Q: What chemical problem does this site on a Chitinibacteraceae lysozyme pose for a minibinder?

A: Its helices, strands and loops mix greasy side chains with charges and exposed backbone. A binder has to cover the nonpolar patches while supplying partners for the polar groups it takes away from water. All structures and outcomes here are computed, with a model's assessment of the interface standing in for measurement.

Q: The target sequence is MAKLNAKTIAATVATLSLAATMLVKPFEGKRNVTYLDPIGIPTACYGHTGPTVRVGQVNTDAQCNALLEVDLASALADVDRCTPNLATSPRAAFTSLAFNIGGAKYCASSLAKKANAGDLRGACAELSRWVYAAGKPLNGLIKRRAAERAICEQDMHRRSG

The 63-residue starting binder is MERAVRRFIERQWEILGDSPRQFRQTLRDVADDPDEAAAFPDLAGMTPEELAEFRRRLAAVRR

A model of the two together, with the target as the first chain:
């Protein structure tokens, strides 16, 4: 079991907060009233699904934020498992990617391989590859990946001097 | 037109079903952005009027 201490908790909270406020909320559609998505899956808020989600349920903004934090924590767990020991900024950016594409695709990615090989700037650059829908670059994904890459790299200039 | 919208949705799910958030983002972007819709390969044969109707029906599917 991983050891819990104040610094680890603070880093995790900082990561989730950064991913939610700067990356996921700006790019995810939000609906407070639970609806059926186009394929018939009951969906709430920032895309939350699961057995307790019921069509017609009205969620407050606070409830939507809580559901988002649960889903982001799940994506972060995948990121931590597959690419351990990331600093906060890349950890948040990759969590946002894993949230959007799914943990299985994240863990199998060349991005994850580069991060584990110590090539963090190369891993950040790999975000730009995740822009395709149906063989076509989607402008919304291009903008989303660019925002994730900017977060990923934001502290690197200080380190490299 | 309804068959065309259903076929489009099912095709995107076939491609992106293992990434449901990307699936929903793709449908949302096509419905909300006429330039995105006009550039989308699956929709290349539509007139502007047909494309506008397609986008309205796609946006309405979540009723």

Each variant alters the incumbent, the best binder so far, and is compared with it. What does Q22L do?

A: Binder Gln22, in helix 2, only grazes target residues including Asn100 and Leu141. With leucine, the design is predicted to bind more tightly and becomes the incumbent. Leu22 rests against target Leu141 and makes a backbone-to-backbone hydrogen bond with Asn100. A nonpolar side chain probably suits that greasy neighbour better than an amide does.

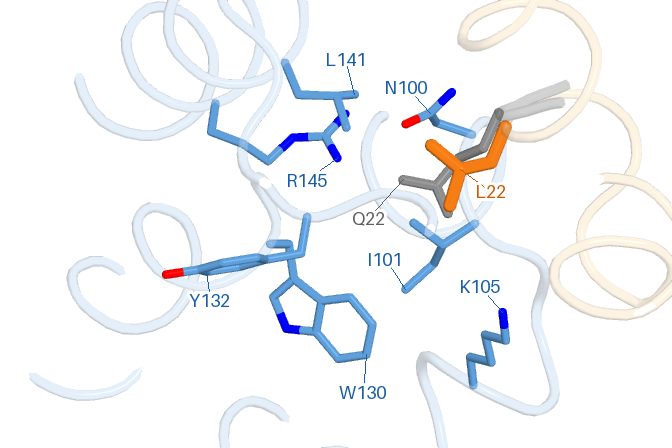
Q22L near target Asn100 and Leu141, with the old side chain gray, the new one orange and target residues blue. The close-ups each come from a single predicted structure, whose polar contacts are dashed; the description keeps to bonds found in a majority of the models.

Q: What about R21Y with F23D, both in helix 2?

A: Binder Arg21 forms a salt bridge with target Asp71 and hydrogen bonds to the Tyr46 and Gly47 backbone, while binder Phe23 covers target Pro38 and Ile39. The variant is far less likely to bind, by the model, which cannot place it reliably. Losing a charge pair and putting a carboxylate beside a greasy patch are both plausible causes.

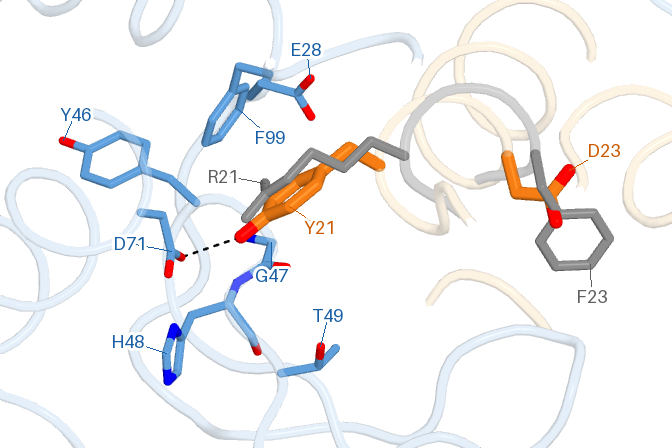
R21Y and F23D, with target Tyr46, Gly47, Asp71 and Phe99.

Q: And W13N with V61Y?

A: Binder Trp13, in helix 1, touches target Ile39, and binder Val61, in helix 5, touches target Pro38. The score is essentially unchanged, so the incumbent stays. Both contacts survive, and Tyr61 adds contact with target Asp37 and a backbone hydrogen bond to Leu36. These positions may be tolerant, or the effects may cancel.

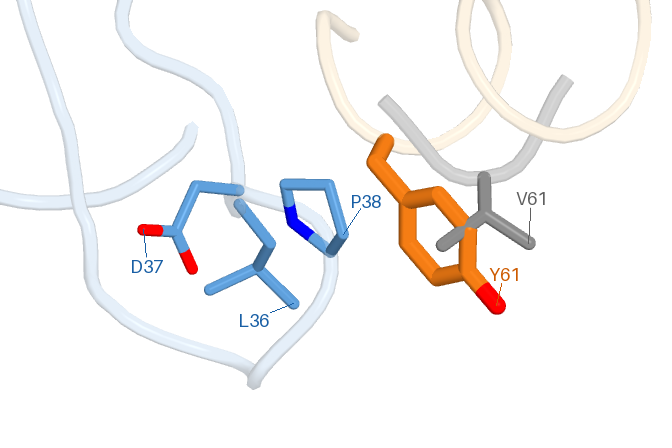
V61Y beside target Leu36, Asp37 and Pro38.

Q: How do T26F and E36F fare?

A: Binder Thr26, in helix 2, lies against target Ala133 and Leu138. Binder Glu36, in helix 3, touches target Leu138 and hydrogen bonds to the Asn139 backbone. The modelled interface deteriorates, and the pair is dropped. The rings reach target Ala134 and Lys136, respectively, but the hydrogen bond is gone. Extra nonpolar contact may not repay that loss, though either substitution could be responsible.

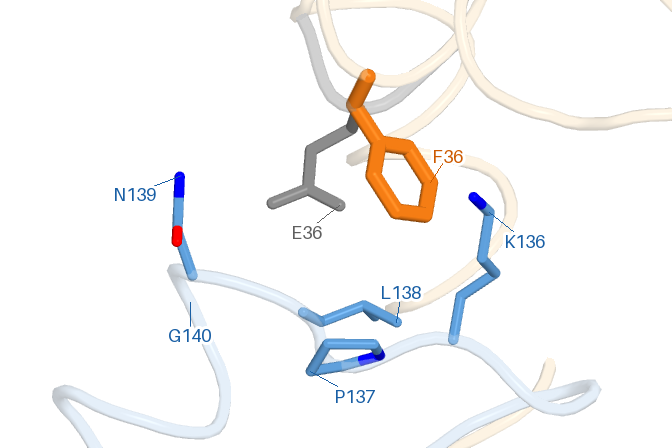
E36F beside the target stretch from Lys136 to Gly140.

Q: What happens with R21N and A39F?

A: Binder Arg21 has its salt bridge to target Asp71, and binder Ala39, in helix 3, just brushes target Lys136. Predicted binding holds about level, leaving the incumbent in place. Asn21 hydrogen bonds to the target Phe99 backbone, Phe39 leans on target Lys136, and binder Arg28 gains a salt bridge with target Glu28. These may compensate for the lost pairing with Asp71.

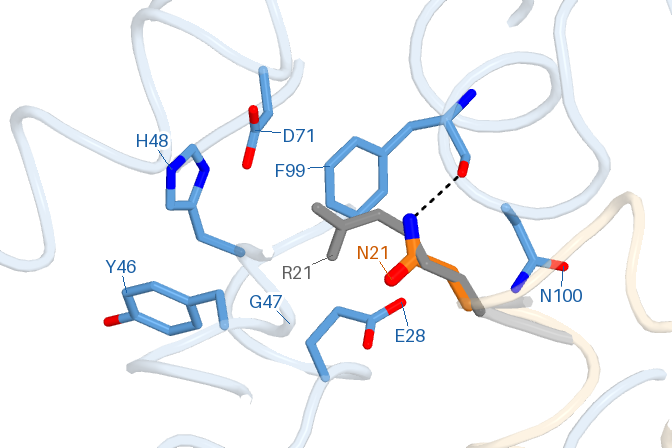
R21N, with target Glu28, Asp71, Phe99 and Asn100.

Q: What of S19Q, R21Y and L22H together?

A: Binder Ser19, in a loop, hydrogen bonds to target Lys105 and the Ile101 backbone. Binder Arg21 pairs with target Asp71, and binder Leu22 meets target Leu141. This variant is far inferior by the score and is discarded. Gln19 loses the serine's hydrogen bonds, Tyr21 offers Asp71 only a neutral hydrogen bond, and His22 brings a polar ring against Leu141. Binder Asp18 also loses its salt bridge to target Lys105. Any of these could contribute, despite a new bond from His22 to the target Tyr132 backbone.

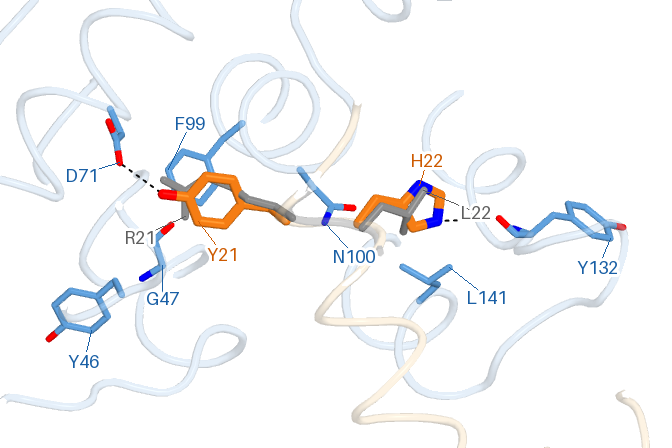
R21Y and L22H, with target Gly47, Asp71, Asn100, Tyr132 and Leu141.

Q: What do E36D and R63K do?

A: Binder Glu36 sits against target Leu138 and Asn139, and the binder's terminal Arg63 has a backbone-mediated hydrogen bond with target Arg31. The modelled interface improves, and both substitutions are carried forward. Asp36 keeps the glutamate's contacts, Lys63 only skims the target, and binder Asp33 gains a hydrogen bond to target Asn139. The shorter acid may let this region settle closer, although the pair cannot be separated here.

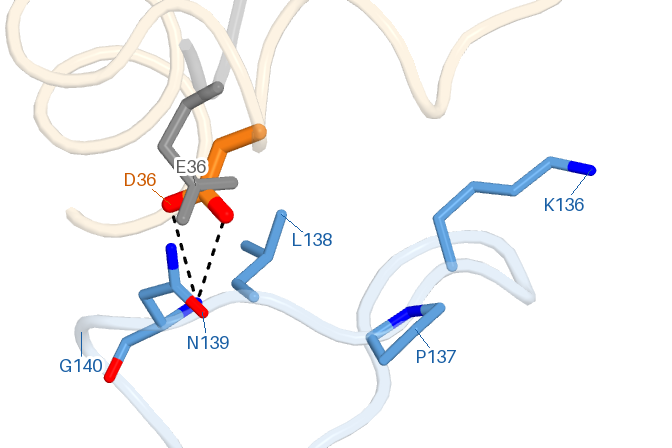
E36D near target Leu138 and Asn139.

Q: And R24V with D36E?

A: Binder Arg24, in helix 2, forms a salt bridge with target Asp37 and a hydrogen bond to the Gly47 backbone. Binder Asp36 bonds to the target Asn139 backbone. The combination is expected to hurt and is not kept. Valine can make neither of the arginine's polar links. Glu36 retains its bond, but binder Asp33 loses its own to Asn139, so both sites may pay a price.

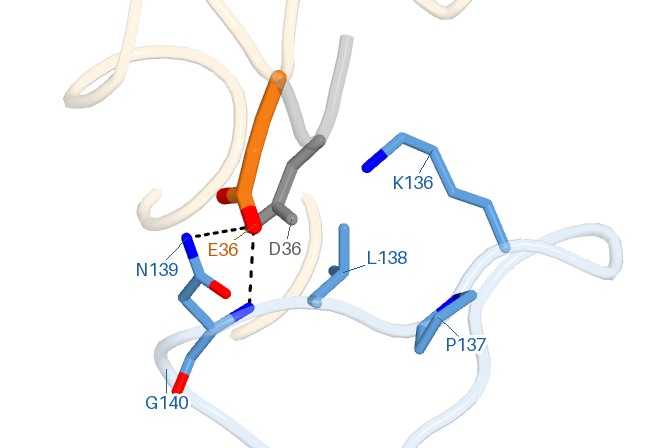
D36E, with target Pro137, Leu138 and Asn139.

Q: What about D18Q alone?

A: Binder Asp18, in the loop before helix 2, forms a salt bridge with target Lys105. Replacing it makes little predicted difference, and the incumbent stands. Gln18 scarcely reaches target Ile101, while small contacts appear elsewhere. The bridge seems dispensable, perhaps because water competes well for those charges.

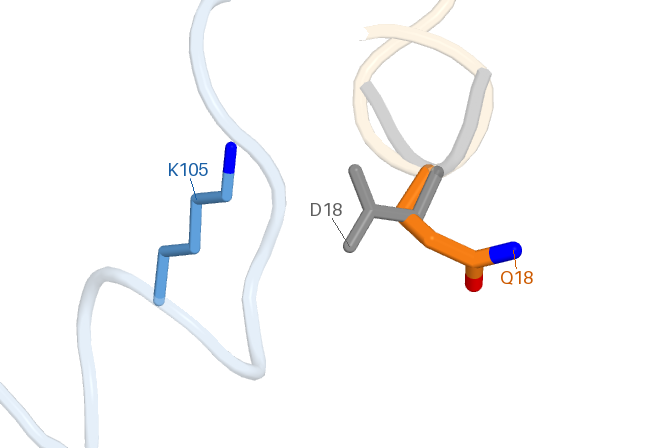
D18Q near target Lys105.

Q: How does L22S with D36N turn out?

A: Binder Leu22 nestles against target Leu141, and binder Asp36 against target Leu138 and Asn139. The model rates binding as much less likely and gives no dependable arrangement, so the variant is set aside. Serine offers little nonpolar surface and asparagine removes a charge, but there are no new contacts to show which matters.

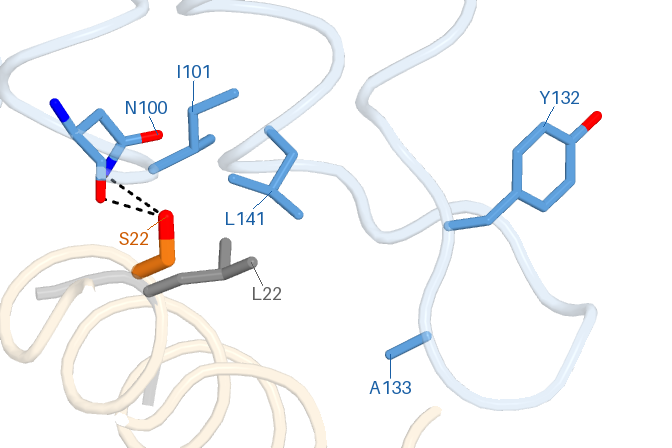
L22S, with target Asn100, Ala133 and Leu141.

Q: What comes of A39R, A52E and R62L?

A: Binder Ala39 now touches target Lys136. In binder helix 5, Ala52 has no lasting target contact, and Arg62 grazes target Arg31, Tyr35 and Pro38. The result is roughly a tie by the score, so nothing is adopted. Arg39 lies along target Pro137 and bonds to its backbone, Leu62 meets Pro38, and Glu52 stays clear. Binder Arg28 loses a bond to the target Phe27 backbone, which may offset the gains.

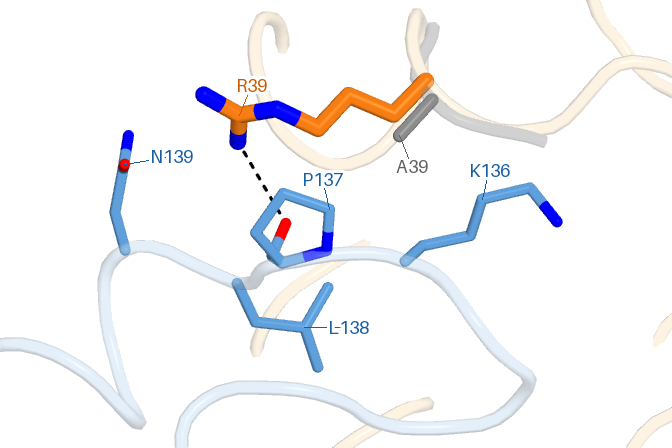
A39R beside target Lys136 and Pro137.

Q: And A39R and R62L with D42R?

A: Binder Ala39 and Arg62 start as before, and Asp42, in helix 4, has no persistent contact with the target. This design is superior by the score and takes over as incumbent. Arg39 again engages target Pro137 and now also hydrogen bonds to Asn139, while Leu62 covers Pro38. Arg42 makes no stable contact. The difference from the previous variant lies in adding D42R and omitting A52E, so an indirect effect of charge or positioning is possible, but the contacts do not settle it.

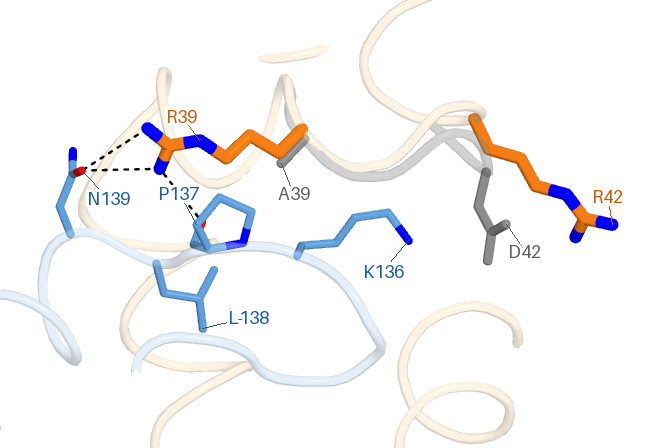
A39R and D42R, with target Lys136, Pro137, Leu138 and Asn139.

Q: What about I9L, Q25F and F40L?

A: Binder Ile9, in helix 1, touches target Pro38 and Ile39. Binder Gln25, in helix 2, hydrogen bonds to target Asn100 and Arg144, and the binder's loop residue Phe40 covers target Lys136 and Leu138. The variant is predicted to bind more weakly and is dropped. Phe25 touches target Phe27, Gly140, Leu141 and Arg144 but cannot replace the amide's hydrogen bonds. Leu9 loses Ile39 and Leu40 loses Leu138, so the cost may be shared.

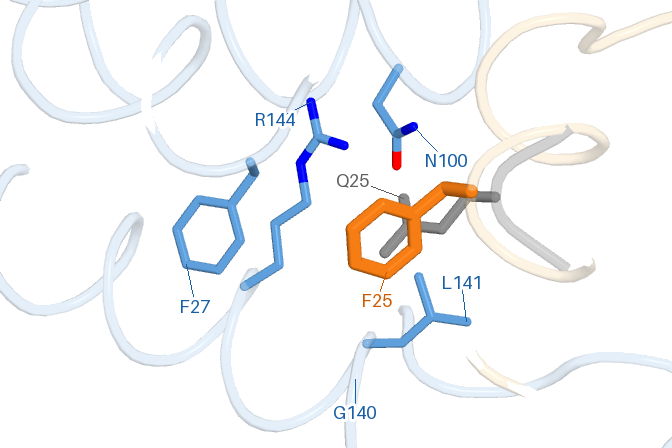
Q25F, with target Phe27, Asn100, Leu141 and Arg144.

Q: What do R24Q, L27A and D36A do?

A: Binder Arg24 pairs with target Asp37, binder Leu27 in the same helix rests on target Pro38, and binder Asp36 bonds to the target Asn139 backbone. The modelled interface deteriorates sharply, and the incumbent remains. Gln24 keeps only a neutral hydrogen bond to Asp37, both alanines largely fall out of contact, and binder Arg39 loses its bond to Asn139. Weakening several attachments at once probably explains the size of the drop.

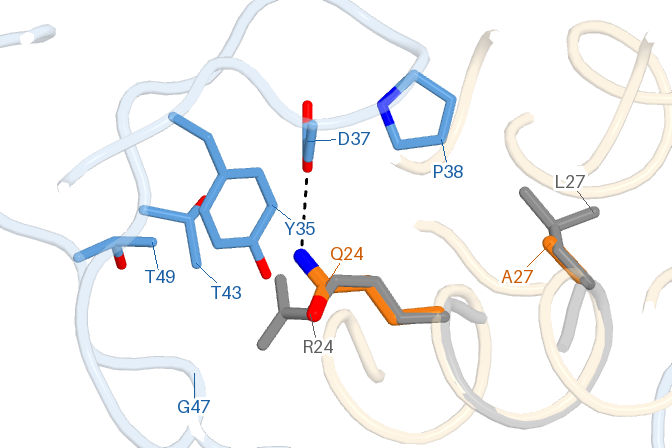
R24Q and L27A, with target Asp37, Pro38 and Gly47.

Q: And D36E by itself?

A: Binder Asp36 touches target Leu138 and Asn139, bonding to the latter's backbone. Adding a single methylene is expected to hurt badly, so aspartate stays. Glu36 keeps those contacts and even reaches the target Gly140 backbone, yet binder Asp33 again loses its bond to Asn139. The longer chain may disturb the neighbouring network, though the contacts hardly account for so large an effect.

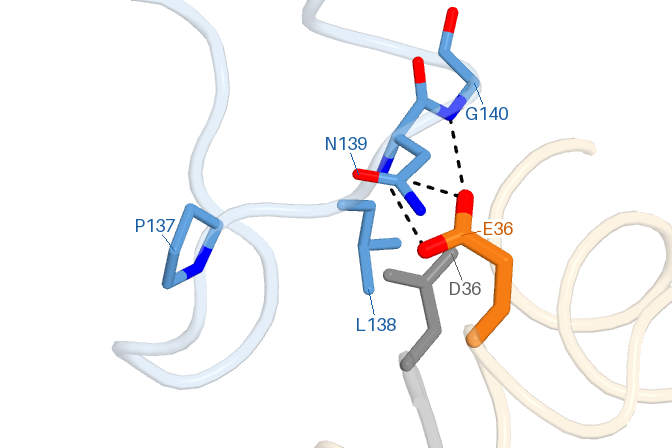
D36E beside target Leu138, Asn139 and Gly140.

Q: How about F23V, R24H and D36L?

A: Binder Phe23 covers target Ile39, binder Arg24 holds target Asp37 and Gly47, and binder Asp36 engages target Asn139. Binding becomes far less likely, by the model, with no trustworthy placement, and the variant is discarded. Valine shrinks the nonpolar surface, histidine is shorter than arginine and mostly neutral, and leucine's side chain cannot hydrogen bond. Their separate costs are unknown.

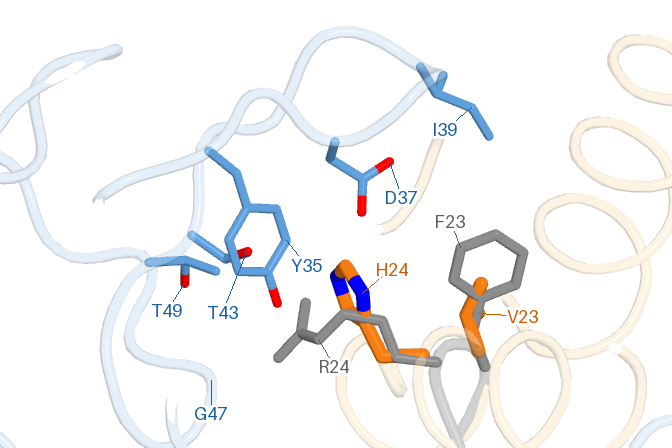
R24H and F23V, with target Asp37, Ile39 and Gly47.

Q: What happens with F23R and D35N?

A: Binder Phe23 lies on target Ile39, while binder Asp35, in helix 3, makes only glancing contact with target Asn139. Much weaker binding is predicted, and the incumbent is retained. Asn35 remains marginal, Arg23 merely brushes target Asp37, Ile39 and Ile41, and binder Arg24 loses its salt bridge to Asp37. Losing the ring is the likelier cause, though it is never changed alone.

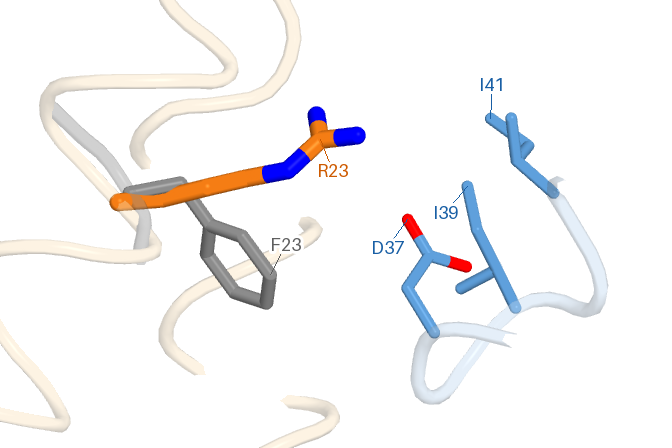
F23R near target Asp37, Ile39 and Ile41.

Q: Which design is best overall?

A: The one carrying Q22L, E36D, A39R, D42R, R62L and R63K. It is far superior to the start by the score, and its interface is predicted with confidence.

Its sequence is MERAVRRFIERQWEILGDSPRLFRQTLRDVADDPDDAARFPRLAGMTPEELAEFRRRLAAVLK

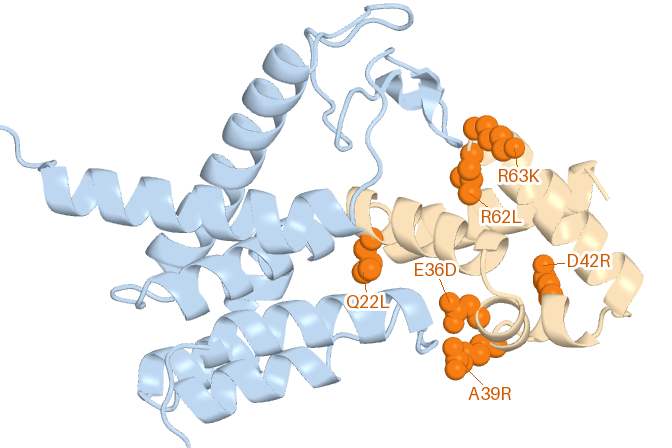
The whole final complex, with the target pale blue, the binder pale orange and side chains that differ from the start as orange spheres.

Q: So what does this target want from a binder?

A: The predictions favor a helix 2 that combines nonpolar and polar contacts, supported by helix 3. Substitutions made singly give the clearest evidence: leucine at binder position 22 against target Leu141, and aspartate rather than glutamate at 36, beside target Asn139.

Combined substitutions suggest, less firmly, keeping the binder's Phe23 and Leu27 over target Ile39 and Pro38, Arg24 opposite target Asp37, and Gln25 bonded to target Asn100 and Arg144. Binder Arg21 complements target Asp71, although asparagine is tolerated in one combination. Binder Arg39 and Leu62 fit, without proving beneficial on their own, and the charge at binder position 18 appears optional.

The predictions argue against charged or small residues at binder position 23, tyrosine at 21, and trading the hydrogen bonds at 25 and 36 for greasy bulk.